The target was a blue (type 1) copper domain-containing protein from Geodermatophilaceae. Its binding site lay almost entirely in loops, which a 94-residue minibinder faced with its first and third helices.

Target sequence: MNGSPTRVRAAALAAAALLLAGCGGDDGGGGDSAPPVDPSLGTVTTGPDGVQEVTIETPDDYVFVPDSFEVAPGPVRLTVRSTAEQMVHNFRFTPGQGPAEIEEDIPLLEPGESATIEFEATTVGDYGFDCSFHLQLGQVGTMTVTG

Starting binder: SPGDFTEEQLEVLIDLLMRAEHLARPPSPVSEEILARGERIAEILERHARRARSYEVRRDLRSFAYLARRIGRRTNNPEVRGLFEEVLEIVEAQ

A model of the two together, with the target as the first chain:
């Protein structure tokens, strides 16, 4: 029974609520170097429907911010937000790098685009993820499903 | 056809496409020739994705098709034309 395939379809949901939360956040004004990292990134918030919501970002660099986060077993709504001005990205769970396969992906994130995928994270363990465009440059991360 | 693209072939394809993507920054006026090559690359990759036996190969080919189409709509850089020719040689031989 365990290892059931994830049934949550990759849905390109508008991330307007996340953008509004970002607008309400304080980015530190952005006058010097890279803007301050939003401390809510990678923080899981579970709604009354039991869905774990989490946002990560990817900028004009070969990184995810944060490059790791934790969820409990159950449904997840992951938003990946590009803060890039020029660079394209994508997002996938890295094949063979987890206790189960999660097929939902974001095929292309244009600069400034956000996309949301929904999936079931049932098997406890570490799931590698990457940007397949920049995998050779080290754009990787880890989602941990805690028991 | 001979079957799925190998990991090595996918690595070559993404290297070429990411070099083209870099050269397409910042955007420049669209070239009809580069636009057509980007669309042709995307159509070929989408056809291979529909036939791919491996889930991961199918997913990668779809992403590469989106990328090629995007690049082709954004530039007139002749170096991108050359890189798209190299991509076409690989995907048409498959």

Nothing was measured in a laboratory; all structures and effects on binding were model predictions. Each round mutated the parent, meaning the best binder so far, and was compared with it. Mutations were carried forward only where stated.

## Round 1: S63Q

Binder S63, on helix 3, hydrogen-bonded to the backbone of target P107 and rested against P107 and F133. With glutamine there, predicted binding was much weaker. The model could not place the binder with confidence, perhaps because a longer side chain did not fit so close to the target.

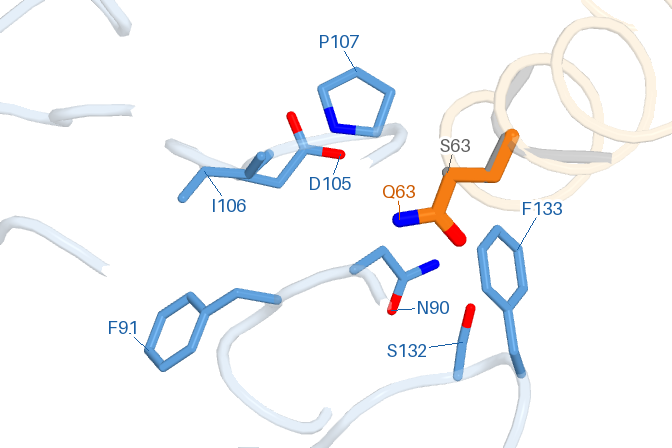
S63Q overlaid on the parent's pose, with the old side chain gray, the new one orange and target residues, including N90, P107 and F133, blue. In every panel, a dashed line is a polar contact in that particular model; the description keeps to bonds found in a majority of the models.

## Round 2: D60Y

Binder D60, on helix 3, formed a salt bridge with target R92. The tyrosine variant came out behind in the prediction. Y60 lay against target P107 in a shifted pose, and binder R59 lost its hydrogen bonds to the target backbone. New contacts with target D105 and E110 apparently did not make up for those bonds and the lost charge pair.

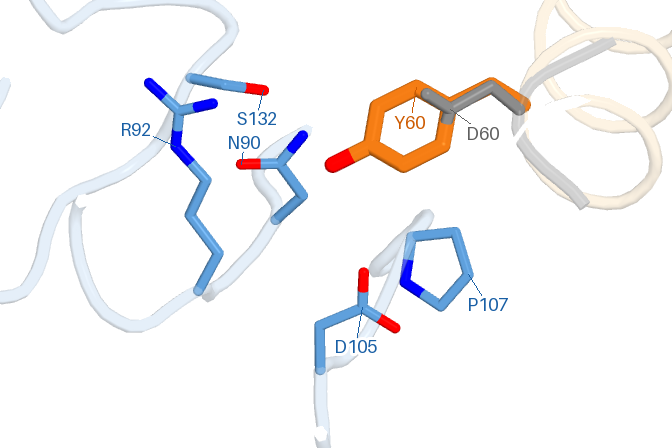
D60Y near target R92 and P107, with the parent overlaid on the variant's pose.

## Round 3: E21R

On helix 1, binder E21 leaned on target V88. Arginine made the design a far poorer predicted binder. No reliable pose emerged, and the single nonpolar contact did not reveal whether charge reversal or extra length was responsible.

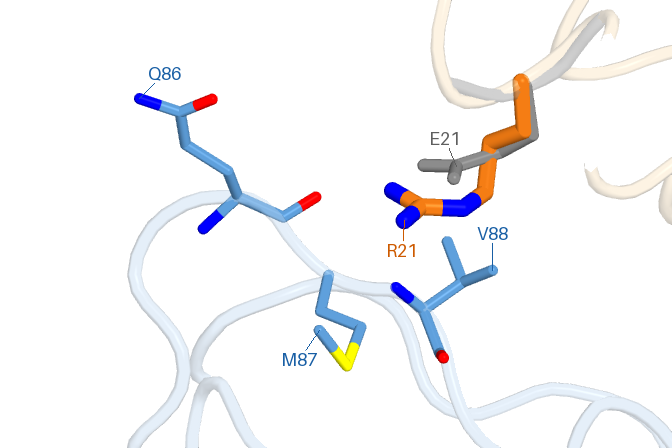
E21R overlaid on the parent's pose, beside target Q86, M87 and V88.

## Round 4: E7D/R59Q

Binder E7, on helix 1, had no consistent target contact. R59, on helix 3, hydrogen-bonded to the backbone of target F93 and E103 and lay against D105 and the like-charged R92. The modelled interaction got stronger, and this variant became the parent.

Q59 kept the E103 bond and the D105 contact, binder R58 gained a salt bridge to E103, and D7 only grazed target S4 and P5. Relief of repulsion from R92 was a plausible cause, though neither mutation was tested alone.

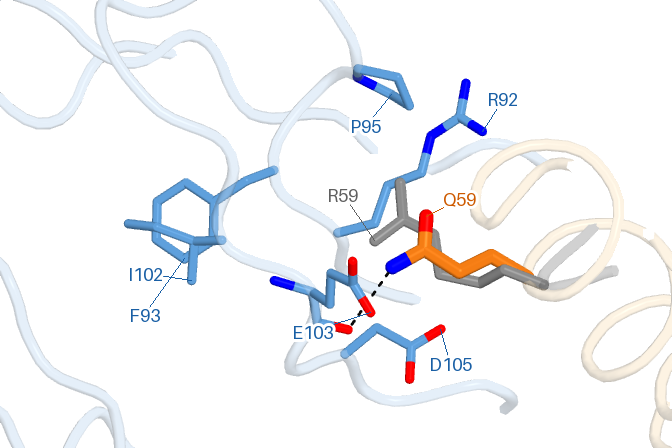
R59Q among target R92, F93, E103 and D105.

## Round 5: R25L/D60G

Binder R25, on helix 1, brushed target Q86 and M87, while D60 paired with target R92. The double mutant was far inferior by the score and had no dependable pose. Glycine removes the charge and tends to destabilize helices, either of which could have mattered, but a contribution from R25L could not be excluded.

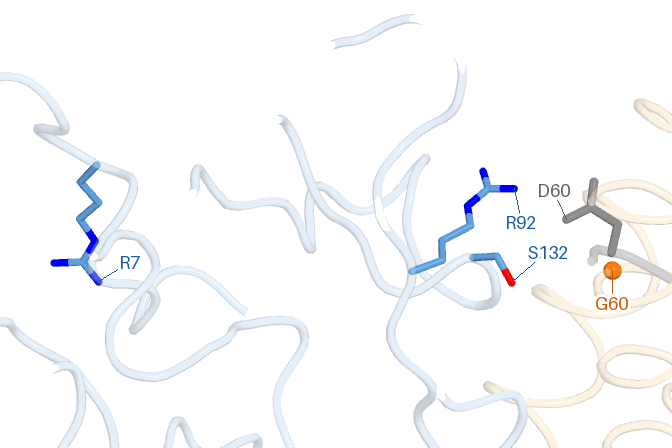
D60G with target R7, R92 and S132.

## Round 6: I14Q

Binder I14, on helix 1, made a nonpolar contact with target F133. Predicted binding was stronger with glutamine, and the mutation was kept. Q14 hydrogen-bonded to the backbone of target S132, suggesting that this loop edge was better served by a polar partner than by hydrophobic packing alone.

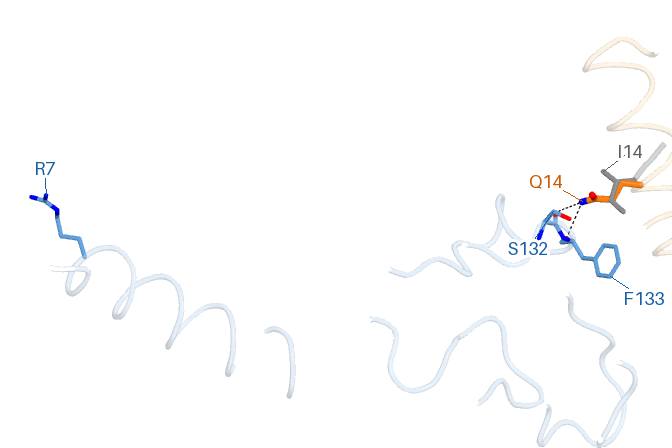
I14Q beside target S132 and F133.

## Round 7: M18N/R25Y

Both positions lay on helix 1, where M18 touched target F133 and R25 now touched target Q86. The pair came out far behind in the prediction. In a shifted pose, Y25 still met Q86, but N18 scarcely reached target F133, Q136 and L137, and binder E21 left V88. Losing methionine's hydrophobic reach was a likely factor, although the two effects were not separated.

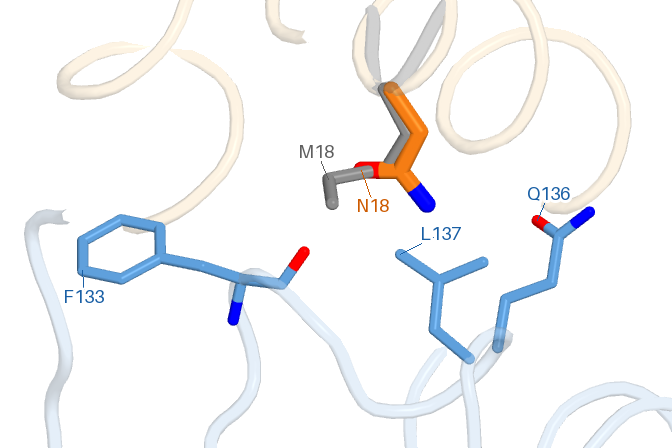
M18N near target F133, Q136 and L137, with the parent overlaid on the variant's pose.

## Round 8: S63Q

In the current parent, S63 hydrogen-bonded to target N90 in addition to its contacts with P107 and F133. Glutamine again gave a much poorer predicted binder, which the model could not confidently dock. The same result in two backgrounds supported the idea that space here was tight.

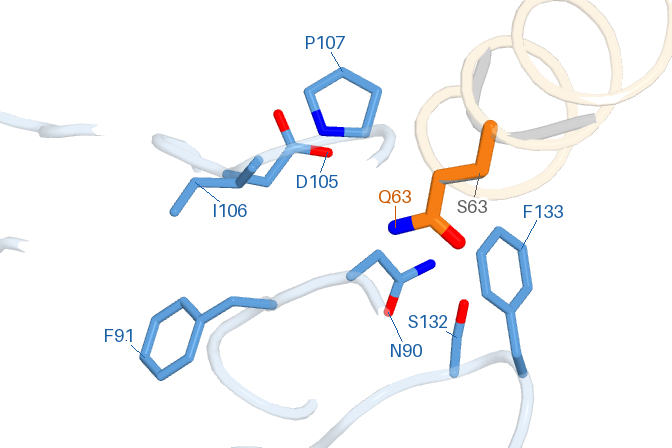
S63Q overlaid on the parent's pose, among target N90, P107 and F133.

## Round 9: Q59Y

Binder Q59 bonded to the backbone of target E103 and touched D105. The tyrosine variant was superior by the score and became the parent.

Y59 nestled among target N90, R92, D105, I106 and P107, hydrogen-bonding to N90 and to the backbone of F91 and I106. Nearby, binder Y55 switched its hydrogen bond from target E101 to D105. The ring probably filled space between the loops while its hydroxyl anchored it, without returning a positive charge to the vicinity of R92.

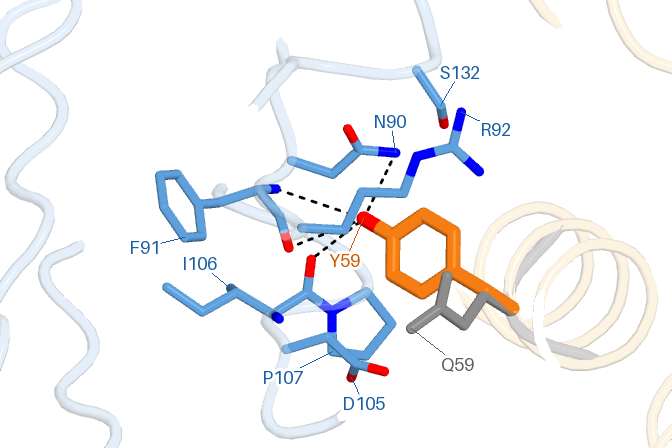
Q59Y among target N90, F91, R92 and I106, with the parent overlaid on the variant's pose.

## Round 10: Y66F

Binder Y66, on helix 3, lay across target P107 and L108. Removing its hydroxyl left predicted binding about the same, and the parent stayed. F66 made the same contacts, so the hydroxyl appeared dispensable.

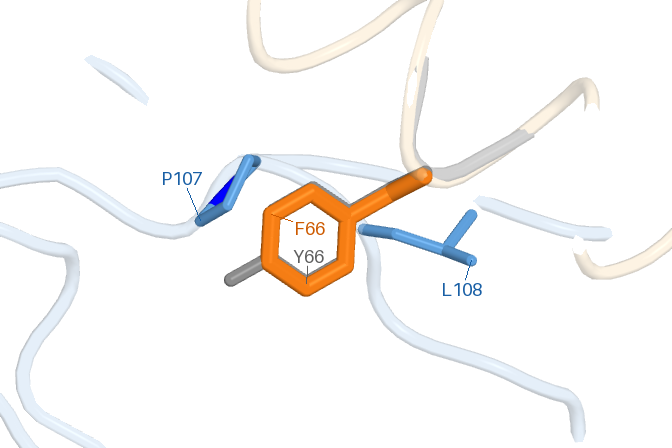
Y66F against target P107 and L108.

## Round 11: Q14R

Binder Q14 by now hydrogen-bonded to the backbone of both target S132 and F133. Arginine came out roughly level in the prediction and was not kept. It retained the S132 bond, which suggested that donating a hydrogen bond to this loop mattered more than the donor's identity.

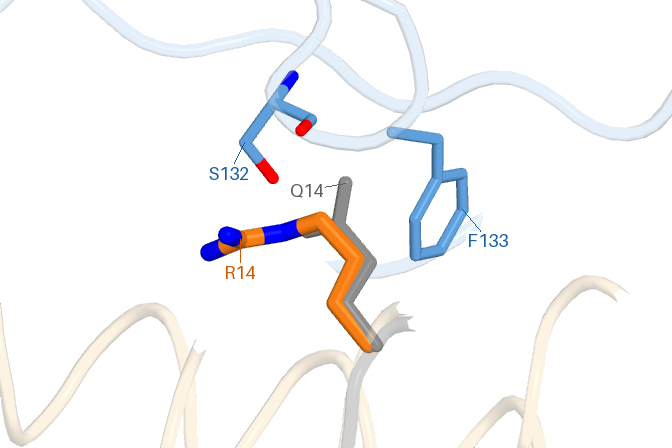
Q14R next to target S132 and F133.

## Round 12: E21F/Y55H

Binder E21 touched target V88, while Y55, on helix 3, rested on target P95 and E103 and hydrogen-bonded to D105. The modelled interaction got weaker.

F21 reached both V88 and P111, but H55 kept only P95. The binder also lost its salt bridges to target E103 and R92 and its bond to the S132 backbone. These polar losses may have outweighed the added packing, though neither mutation could be blamed individually.

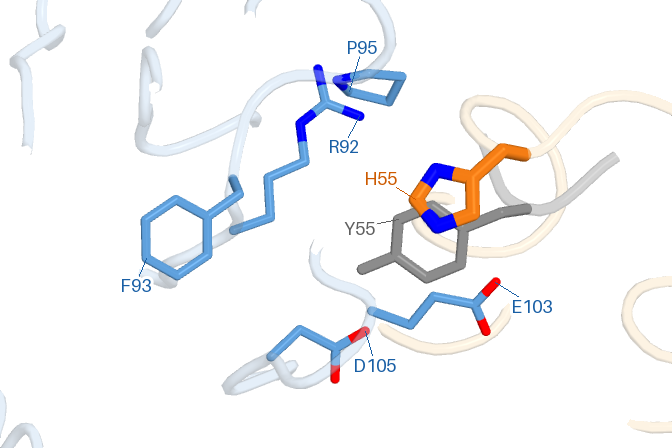
Y55H with target P95, E103 and D105.

## Round 13: D7Q/L67A

Binder D7 touched target N2, and L67, on helix 3, sat against target F133. Predicted binding was much weaker, and the binder's placement became uncertain. Alanine would cover less of the F133 ring and might also loosen the binder's own helix packing, but the effect of D7Q was not separately known.

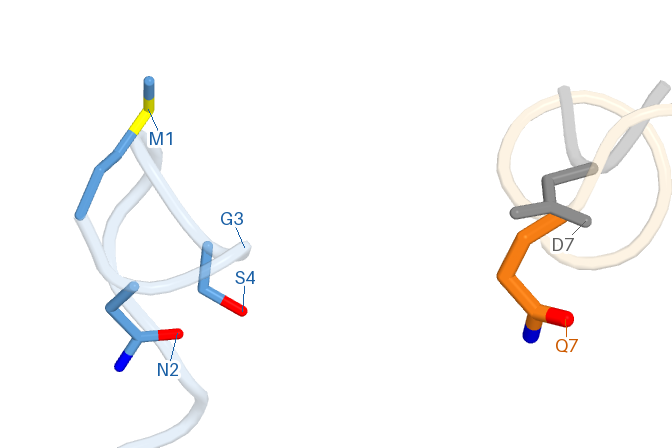
D7Q near target M1, N2, G3 and S4.

## Round 14: M18V

Binder M18 met target F133 from helix 1. Valine alone made the design far inferior by the score. The pose moved, V18 touched target L137 instead, and binder E21 and Y55 lost contacts. Together with the asparagine variant, this suggested that the position needed methionine's length and flexibility, since a short, branched hydrophobic residue did not substitute for it.

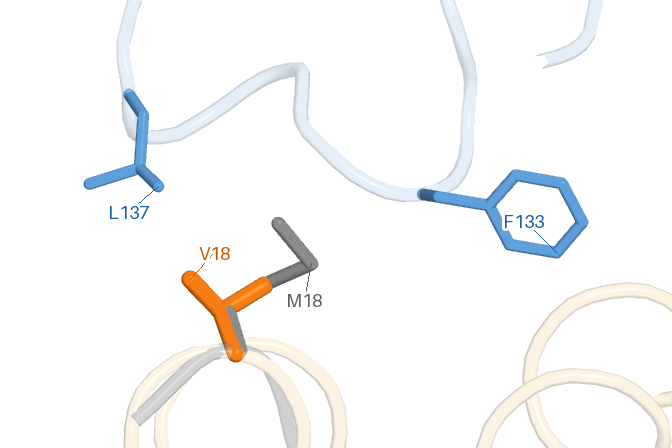
M18V near target F133 and L137, with the parent overlaid on the variant's pose.

## Round 15: E56K

Binder E56, on helix 3, contacted target R7 and P95. Reversing its charge left the modelled interaction essentially unchanged, so the parent remained. K56 touched only P95, implying that the R7 contact contributed little.

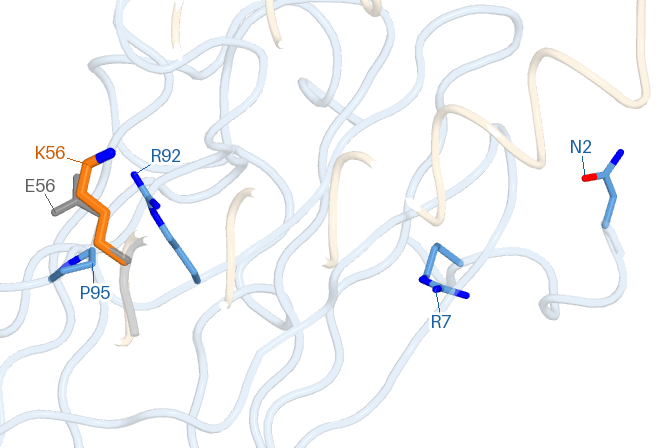
E56K beside target R7 and P95.

## Round 16: V57R

Binder V57, on helix 3, had no persistent contact with the target. The arginine variant was a far poorer predicted binder, with no trustworthy pose. Interface contacts did not explain this; a large charged residue may have disturbed the binder's own fold.

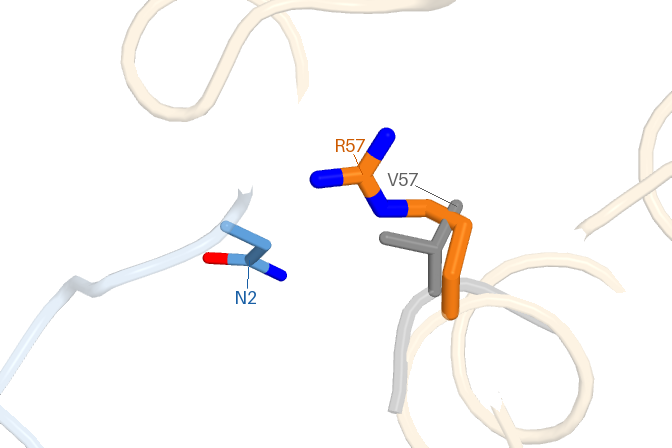
V57R overlaid on the parent's pose, with target N2.

## Round 17: E56Q

The parent's E56, against target R7 and P95, was changed to its neutral amide. The two designs were about equal by the score, and glutamate was retained. Like lysine, Q56 kept only P95, another sign that charge mattered little here.

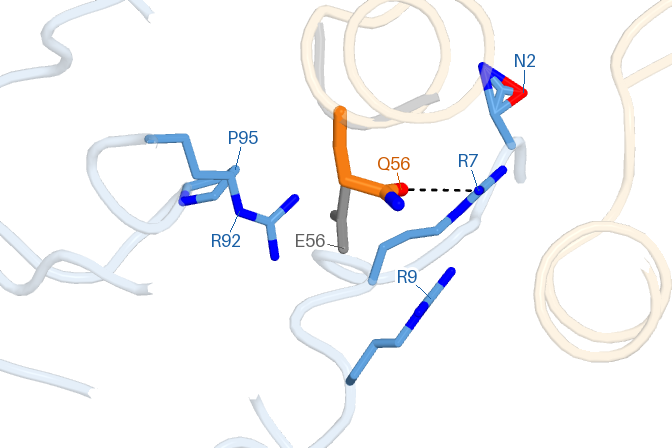
E56Q near target R7, R92 and P95.

## Round 18: Y66E

Binder Y66 laid its ring on target P107 and L108. With glutamate, predicted binding hardly changed, and the parent stood. E66 touched the same pair, while binder L67 gained a contact with target V88. An aromatic ring was apparently unnecessary at this position.

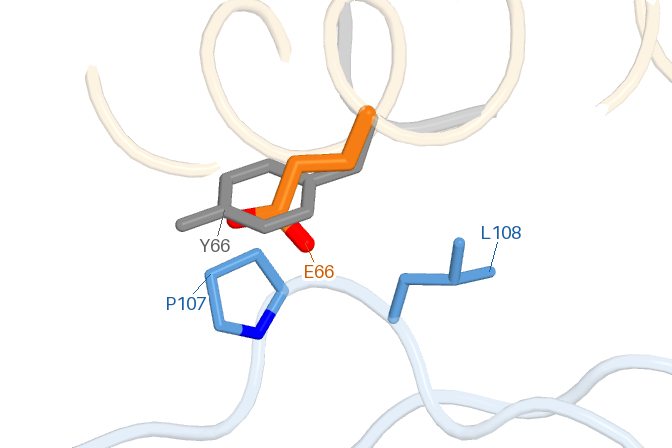
Y66E alongside target P107 and L108.

## The final design and what the target favors

The best design was the round 9 variant, which carried E7D/I14Q/R59Y relative to the start. It came out far ahead of the starting binder in the prediction, with a confidently modelled interface.

Final binder: SPGDFTDEQLEVLQDLLMRAEHLARPPSPVSEEILARGERIAEILERHARRARSYEVRYDLRSFAYLARRIGRRTNNPEVRGLFEEVLEIVEAQ

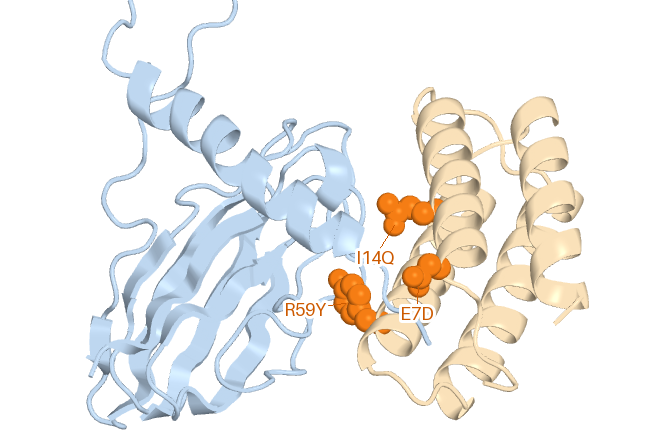
The final complex, with the target pale blue, the binder pale orange and the side chains that differ from the start as orange spheres.

On binder helix 3, the predictions favored tyrosine at 59, packed and hydrogen-bonded between the target loops bearing N90 and I106, and a small serine at 63 beside target P107. They also favored aspartate at 60, opposite target R92. Binder R58, R62 and R70 formed salt bridges with target E103, D105 and E110, respectively, though none of these arginines was varied.

Around target F133, the predictions favored a long, flexible hydrophobic residue at binder position 18 and a hydrogen-bond donor, glutamine or arginine, at 14. Binder L67 against F133 and Y55 near target P95 and D105 also looked worth keeping, on the weaker evidence of paired mutations. Positions 56 and 66 tolerated every replacement tried and seemed the safest places for change.

The changes to avoid, as far as the predictions showed, were added bulk at binder position 63, a shorter side chain at 18, loss of the acid at 60, and arginine in place of E21 or V57.